The target is the bacterial Immunity protein 35, possibly just one domain of it: MSLWRFDQVPNAATLTTRQVLEEKKPILVAVHYASDHSWAFLCGTTDDEKDARVIRLGEAHLLDPTIAGISTLPPGHRAYRSLVGGPWTKEKIED

The starting nanobody, numbered sequentially along its chain: EVQLVESGGGVVQPGGSLRLSCVASRIGFGRAVMAWYRQTPGNQRDWLATIILEDVTNYADSVKGRFTVSRDNAKNTVYLQMNSLRPEDTALYYCRDEINGYWGQGTLVTVSS

Structure prediction before any mutation:
């Protein structure tokens, strides 16, 4: 990537899962938070808070450079895909 | 099916302190990112603070240095410690599950002399 496209710097705190980091599960969910505009990149295979991990955004990008394709997701939205490199389905986060 | 319940609001003099609590009805991945907001009548809800897991926190400039967000996982509770309160901090205070978008019903904080 010749240009950094995220609205957060590469060293910004970013949520992911133990499964992504330790079990090499693919990143299939992206979240862009309305509150502080931070990001999450998740496996979609856990509902357990104890699986949550914090890494740097640049580290998430190194693990899976295809996440740059979702960099225009507005704050307050999340996105899903069925496989790495596949198209993202986006939705607004609502209560 | 998560319910969020805020408590700890009340009336306090300027310069005082309050601690708000937010209890979730269940533990799930959505608890990984919790935030506090506040709202005055006729205005949008304003973001105040976010906690990611136990120790990654971010604050709006208006409360930085005065408010501290924290959590106690044994009690399924997120806290907002509010110090050096000012009359402009008077509002309904809400917690939010940022991943799923769930809101609590709010707790009223009134700061008046």
């Amino acid at each position: 990537m010749s240009l950094w496209r995220f609205d957060q710097v590469p060293n910004a705190a970013t949520l992911t899962t133990r499964q992504v980091l330790e079990e090499k599960k693919p990143i299939l969910v992206a979240v862009h938070y309305a509150s502080d505009h931070s990001w999450a990149f998740l496996c979609g295979t856990t509902d357990d808070e104890k699986d949550a991990r914090v890494i740097r955004l640049g580290e998430a990008h190194l693990l899976d450079p295809t996440i740059a394709g979702i960099s225009t997701l507005p704050p307050g939205h999340r996105a899903y895909r069925s496989l790495v490199g596949g198209p993202w389905t986006k939705e607004k986060i609502e209560d | 099916e998560v319910q969020l319940v805020e408590s700890g609001g009340g009336v306090v003099q300027p310069g005082g302190s309050l601690r708000l609590s937010c209890v979730a009805s269940r533990i799930g991945f959505g608890r990984a990112v919790m935030a506090w907001y506040r709202q005055t009548p006729g205005n949008q809800r304003d973001w105040l603070a976010t906690i990611i897991l136990e120790d990654v926190t971010n604050y709006a400039d208006s409360v930085k240095g005065r408010f501290t967000v924290s959590r106690d996982n044994a009690k399924n509770t997120v806290y907002l410690q509010m110090n050096s309160l000012r009359p402009e901090d008077t509002a309904l205070y809400y917690c939010r599950d940022e991943i799923n978008g769930y809101w609590g019903q709010g707790t009223l904080v009134t700061v008046s002399s």

Every structure and binding effect described here is predicted by computation, not measured.

## Step 1: Two loops

What happens with I27->R, G28->S and I99->F? Binder I27 and G28, in CDR1, graze target E49, while I99 in CDR3 rests against target Y33.

Predicted binding is stronger, making this the running best. R27 forms a salt bridge with E49, S28 hydrogen-bonds to it through backbone, and F99 reaches target V31 and L42. Charge pairing and a larger hydrophobic side chain could both help.

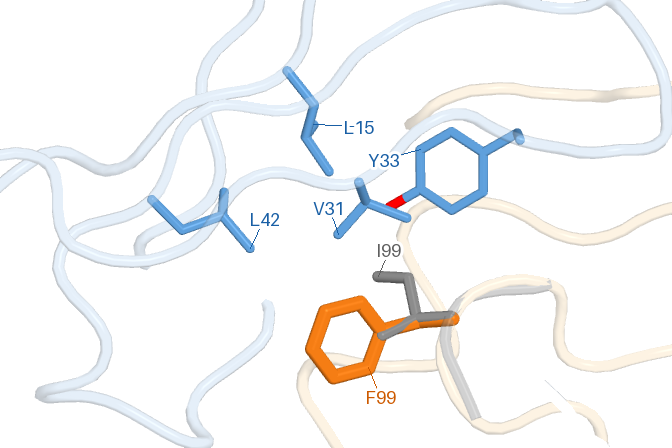
I99->F near target V31, Y33 and L42, with the old side chain gray, the new one orange and the target blue. Here and below, any dashes link polar atoms that lie close in one sampled model; the text counts only contacts that most of the models share.

## Step 2: Leucines and a proline

How do F29->L, N58->L and E98->P fare? Binder F29 nestles among target L15, T17, L42, D47 and A52, while N58 hydrogen-bonds to target D36 and E98 to target S35.

Predicted binding is much weaker, with no reliable pose, so the mutations are dropped. Shrinking F29 and removing two hydrogen-bonding side chains are all plausible causes.

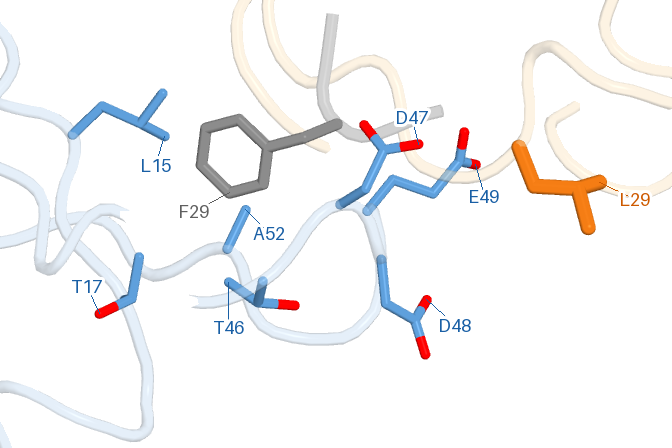
F29->L, overlaid on the earlier pose, near target L15, T17 and D47.

## Step 3: Around target S35

What about T50->N, I52->Y and E98->S? Binder T50 and E98 both hydrogen-bond to target S35, and I52 brushes target L15 and D36.

The running best stays, as predicted binding is far weaker and the placement uncertain. Asparagine and serine are polar too, but their different lengths may not suit S35.

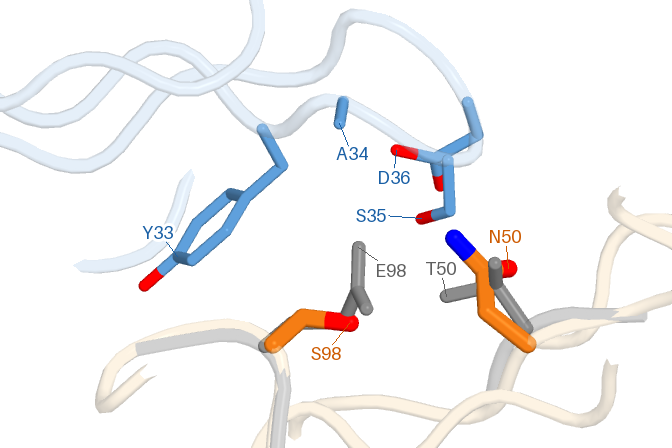
E98->S and T50->N, overlaid on the earlier pose, near target S35 and D36.

## Step 4: Proline and serine

What follows from N58->P and G101->S? Binder N58 hydrogen-bonds to target D36, and G101 skims the target's last three residues.

The pair is discarded, with much weaker predicted binding. S101 bonds to the backbone of target E94, but proline cannot donate a hydrogen bond to D36, and binder W47 and T50 also lose their packing there. That loosening probably outweighs the gain.

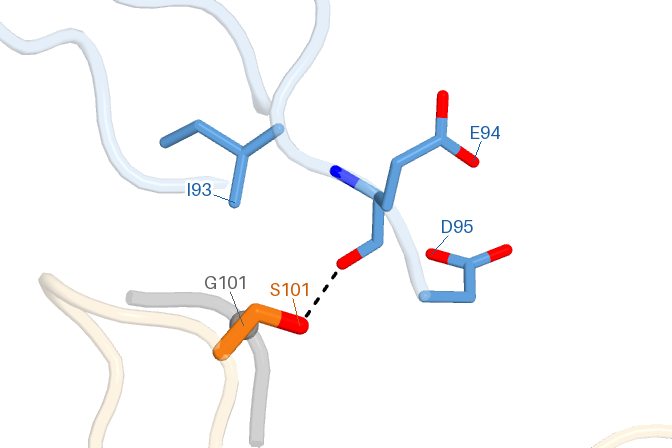
G101->S beside target I93, E94 and D95.

## Step 5: Aliphatic side chains in CDR1

Where do R27->L, S28->I and Y102->E lead? Binder R27 and S28 hold target E49, and Y102 lightly touches target D95.

Predicted binding is weaker, and the running best stands. L27 and I28 only graze E49, E102 has no lasting contact, and binder R26 loses its salt bridge to target D47. Greasy side chains seem ill suited to this acidic patch.

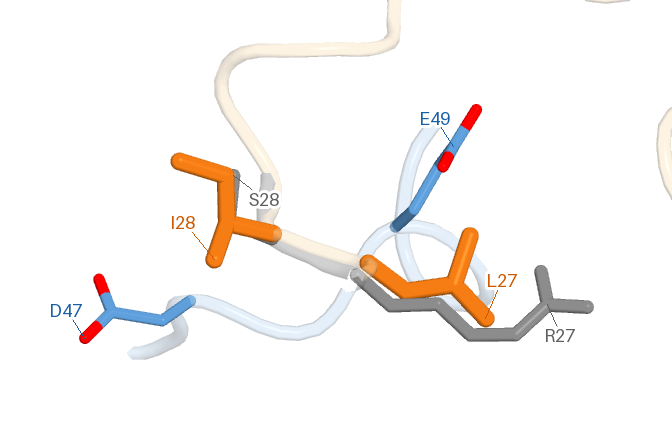
S28->I and R27->L near target D47 and E49.

## Step 6: A lysine in CDR2

What do S28->T and L53->K do? Binder S28 has its backbone hydrogen bond with target E49, and L53 lies against target L15, A52, R53 and V54.

Both join the running best, because predicted binding is stronger. T28 loses the hydrogen bond, but K53 makes one to the backbone of A52 while still packing on A52 and V54. That may compensate for the like charge of R53 nearby.

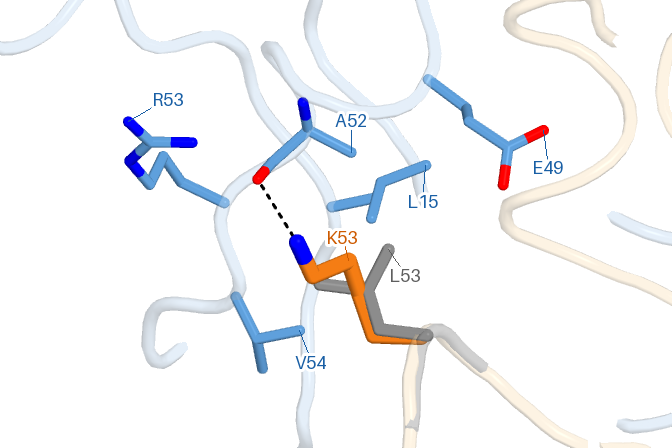
L53->K among target L15, A52, R53 and V54.

## Step 7: Two reversions and an alanine

How does the design take T28->S, V33->A and K53->L? Binder T28 grazes target E49, V33 packs against target Y33, and K53 bonds to target A52.

Predicted binding is far weaker, so none is kept. S28 and L53 regain their old contacts, and A33 still touches Y33. Losing the lysine's hydrogen bond may matter, as may the smaller alanine, but the contacts do not explain so large a drop.

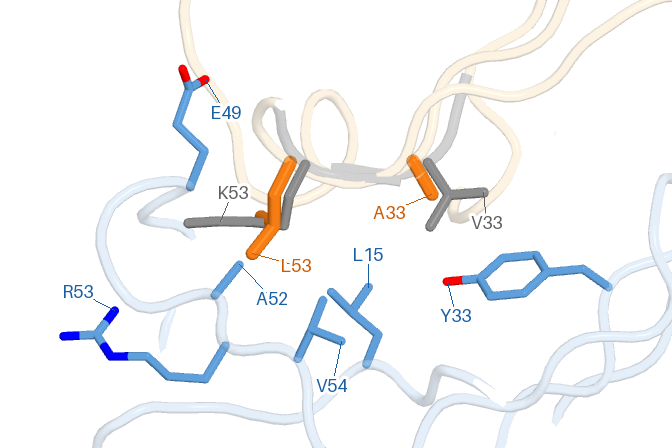
K53->L and V33->A near target Y33, A52 and V54.

## Step 8: Lysines at 29 and 52

What comes of R27->N, F29->K and I52->K? Binder R27 pairs with target E49, F29 packs against target L42 and its neighbours, and I52 brushes target L15.

No dependable pose emerges, and much weaker predicted binding rules the set out. Likely costs include the missing charge at 27 and a charge placed where a nonpolar ring sat.

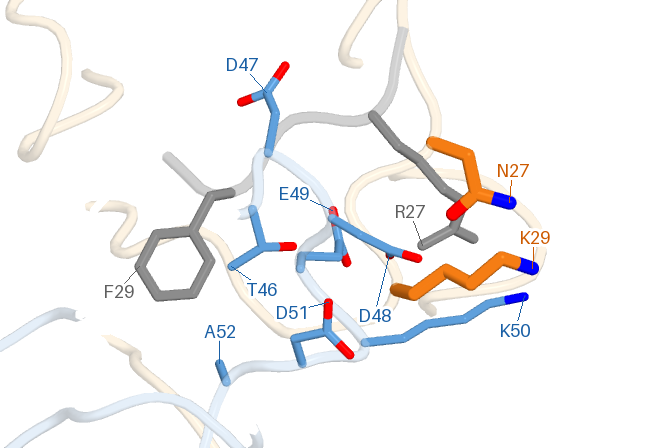
F29->K and R27->N, overlaid on the earlier pose, near target D47, E49 and A52.

## Step 9: Tyrosines for arginines

And R27->Y, R96->Y and F99->K? Binder R27 holds target E49, R96 skims the target's tail, and F99 packs on target V31, L42 and R78.

This variant is set aside: predicted binding is far weaker, with no trustworthy pose. Lysine probably fits poorly between hydrophobic residues and an arginine, and tyrosine cannot replace a salt bridge.

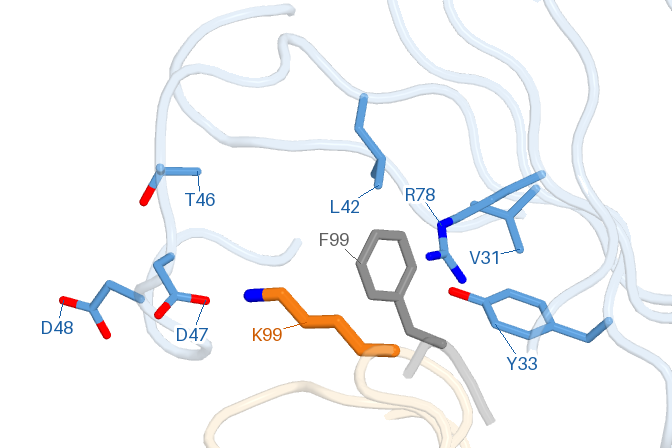
F99->K, overlaid on the earlier pose, near target V31, L42 and R78.

## Step 10: Three nonpolar replacements

How do R27->L, I52->V and R96->P play out? Binder R27 bridges to target E49, whereas I52 and R96 touch the target only lightly.

Predicted binding is much weaker and the pose unresolved, leaving the running best unchanged. Besides the lost salt bridge, proline may distort the base of CDR3.

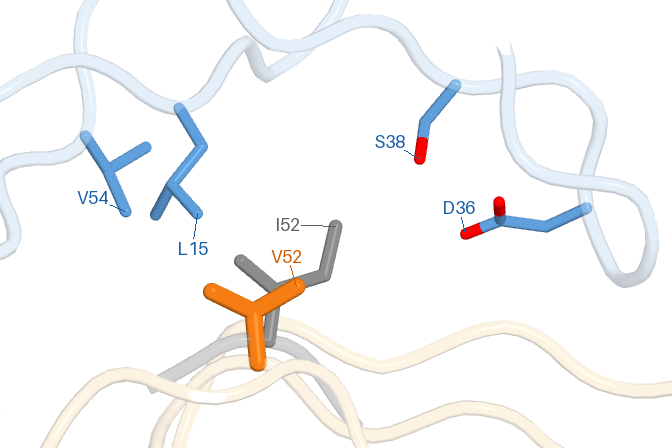
I52->V, overlaid on the earlier pose, near target L15, D36 and V54.

## Step 11: Larger side chains

What is the effect of F29->W, I52->R and K53->F? Binder F29 packs on target L15, L42 and others, I52 brushes target D36, and K53 bonds to target A52.

Far weaker predicted binding means none carries forward. W29 keeps most contacts, and R52 gains a salt bridge with D36 and a hydrogen bond to target S38. However, F53 lacks the lysine's bond, and binder A32, W47 and T50 lose packing, perhaps pushed away by the added bulk.

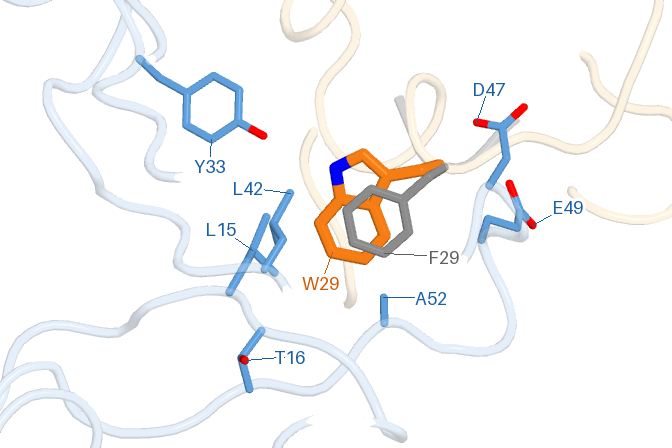
F29->W near target L15, L42, D47 and A52.

## Step 12: Starting residues in CDR1 and CDR3

What if R27->I, T28->G and F99->I restore the original residues? Binder R27 and T28 sit by target E49, and F99 against target V31 and L42.

Predicted binding is much weaker, without a credible pose, and the reversions are abandoned. Only K53 distinguishes this variant from the start, so that lysine alone appears insufficient.

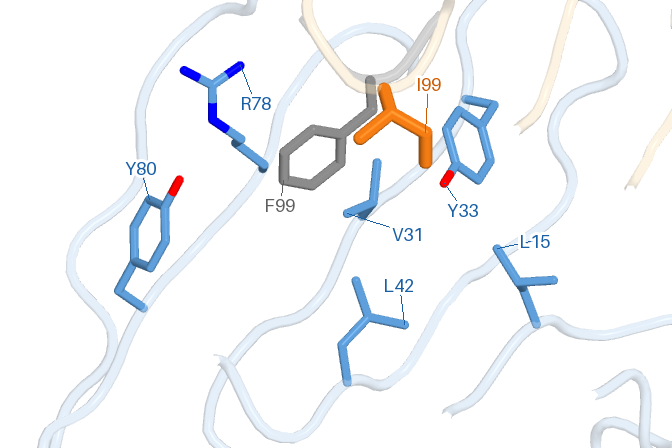
F99->I, overlaid on the earlier pose, near target V31, Y33 and L42.

## Step 13: A tyrosine in CDR1

How do T28->S, R31->Y and V33->A work out? Binder T28 grazes target E49, R31 forms a salt bridge with it, and V33 touches target Y33.

Predicted binding is much stronger, giving a new running best. Y31 packs on E49, and A33 still meets Y33. Binder R27 and K53 gain hydrogen bonds to E49's backbone, and I52 settles onto target L15, although F29 gives up some packing.

Step 7 also had S28 and A33, so their value seems to depend on context. Tyrosine may relieve crowding of positive charges around E49, though it is never tested alone.

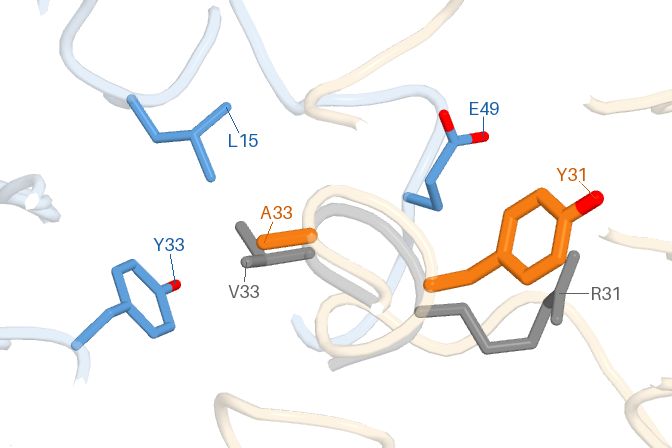
V33->A and R31->Y near target L15, Y33 and E49.

## Step 14: Two charged residues

What results from R27->L and E98->S? Binder R27 holds target E49 by side chain and backbone, and E98 hydrogen-bonds to target S35.

The running best remains, since predicted binding is far weaker and no pose is convincing. Leucine has no charge to offer E49, and serine may be too short to reach S35.

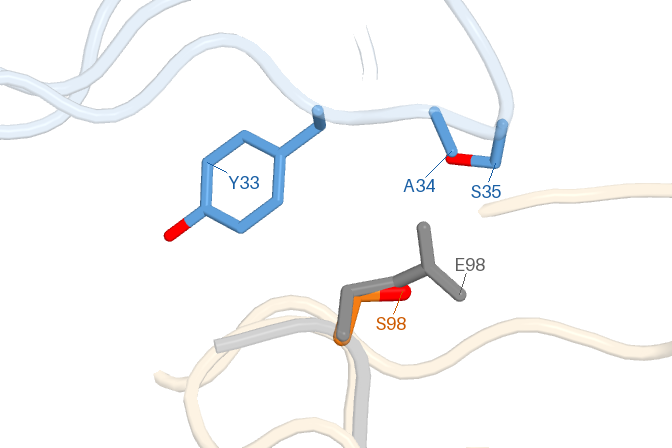
E98->S, overlaid on the earlier pose, near target Y33, A34 and S35.

## Step 15: Three CDR1 positions

What about R27->L, F29->Y and Y31->I? Binder R27 and Y31 contact target E49, while F29 packs on target T17, L42, D47 and A52.

Predicted binding is much weaker, the placement is doubtful, and the trio is dropped. The E49 contacts probably suffer, and there may be no room for a hydroxyl at 29.

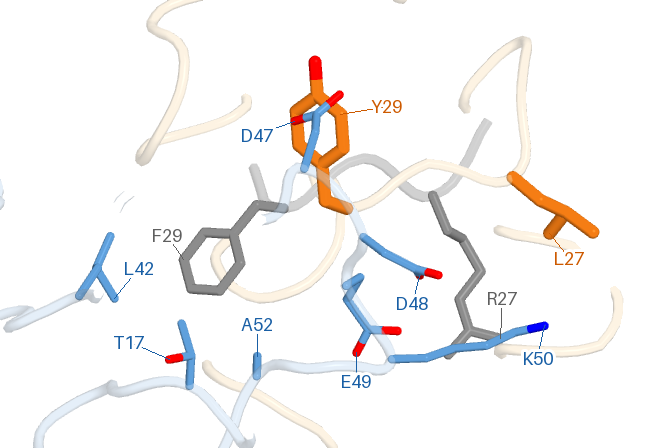
F29->Y and R27->L, overlaid on the earlier pose, near target T17, L42 and E49.

## Step 16: Leucines for phenylalanines

How do F29->L and F99->L compare? Both binder rings touch target L42, with F29 also on target T17 and F99 on target V31.

Neither is kept, as predicted binding is far weaker. L99 retains its contacts, but L29 no longer reaches T17 or L42, and binder K53 loses its salt bridge and hydrogen bond with target E49. This points toward position 29, without isolating it.

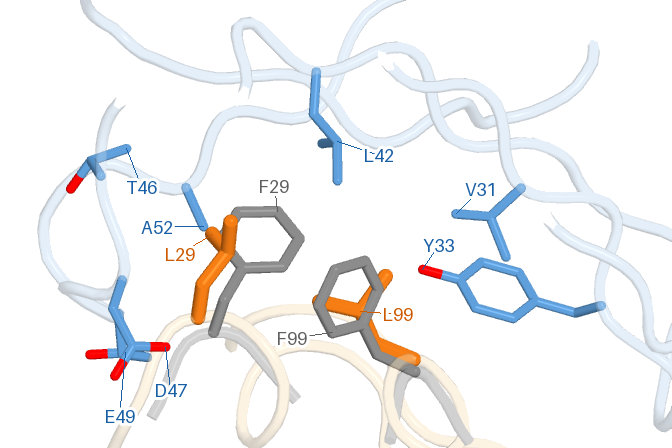
F29->L and F99->L near target V31, L42, D47 and A52.

## What the target wants

The best design overall comes from step 13, with much stronger predicted binding than the start and a confidently modelled interface: EVQLVESGGGVVQPGGSLRLSCVASRRSFGYAAMAWYRQTPGNQRDWLATIIKEDVTNYADSVKGRFTVSRDNAKNTVYLQMNSLRPEDTALYYCRDEFNGYWGQGTLVTVSS

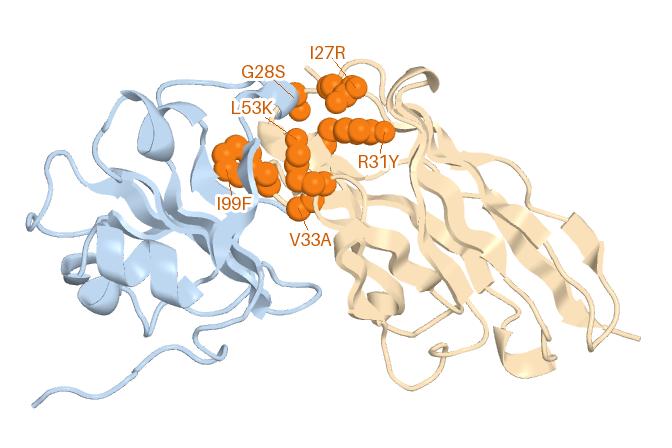
The final complex, target pale blue and binder pale orange, with side chains that differ from the start as orange spheres.

The predictions favor positive charges facing the target's acidic D47 and E49. Binder R26 pairs with D47, and R27, K53 and R71 with E49, against which Y31 also packs. They favor phenylalanine at binder positions 29 and 99, covering target T17, V31, L42 and A52. Target S35 and D36 call for hydrogen-bonding partners, supplied by binder T50, N58 and E98, while binder R96 and W103 hold target D95.

The changes to avoid are removing the charge at 27, resizing F29, putting lysine in place of either phenylalanine, shortening E98 and introducing prolines at the interface. Each comes with weaker predicted binding, though always alongside other mutations, so the individual blame remains an inference.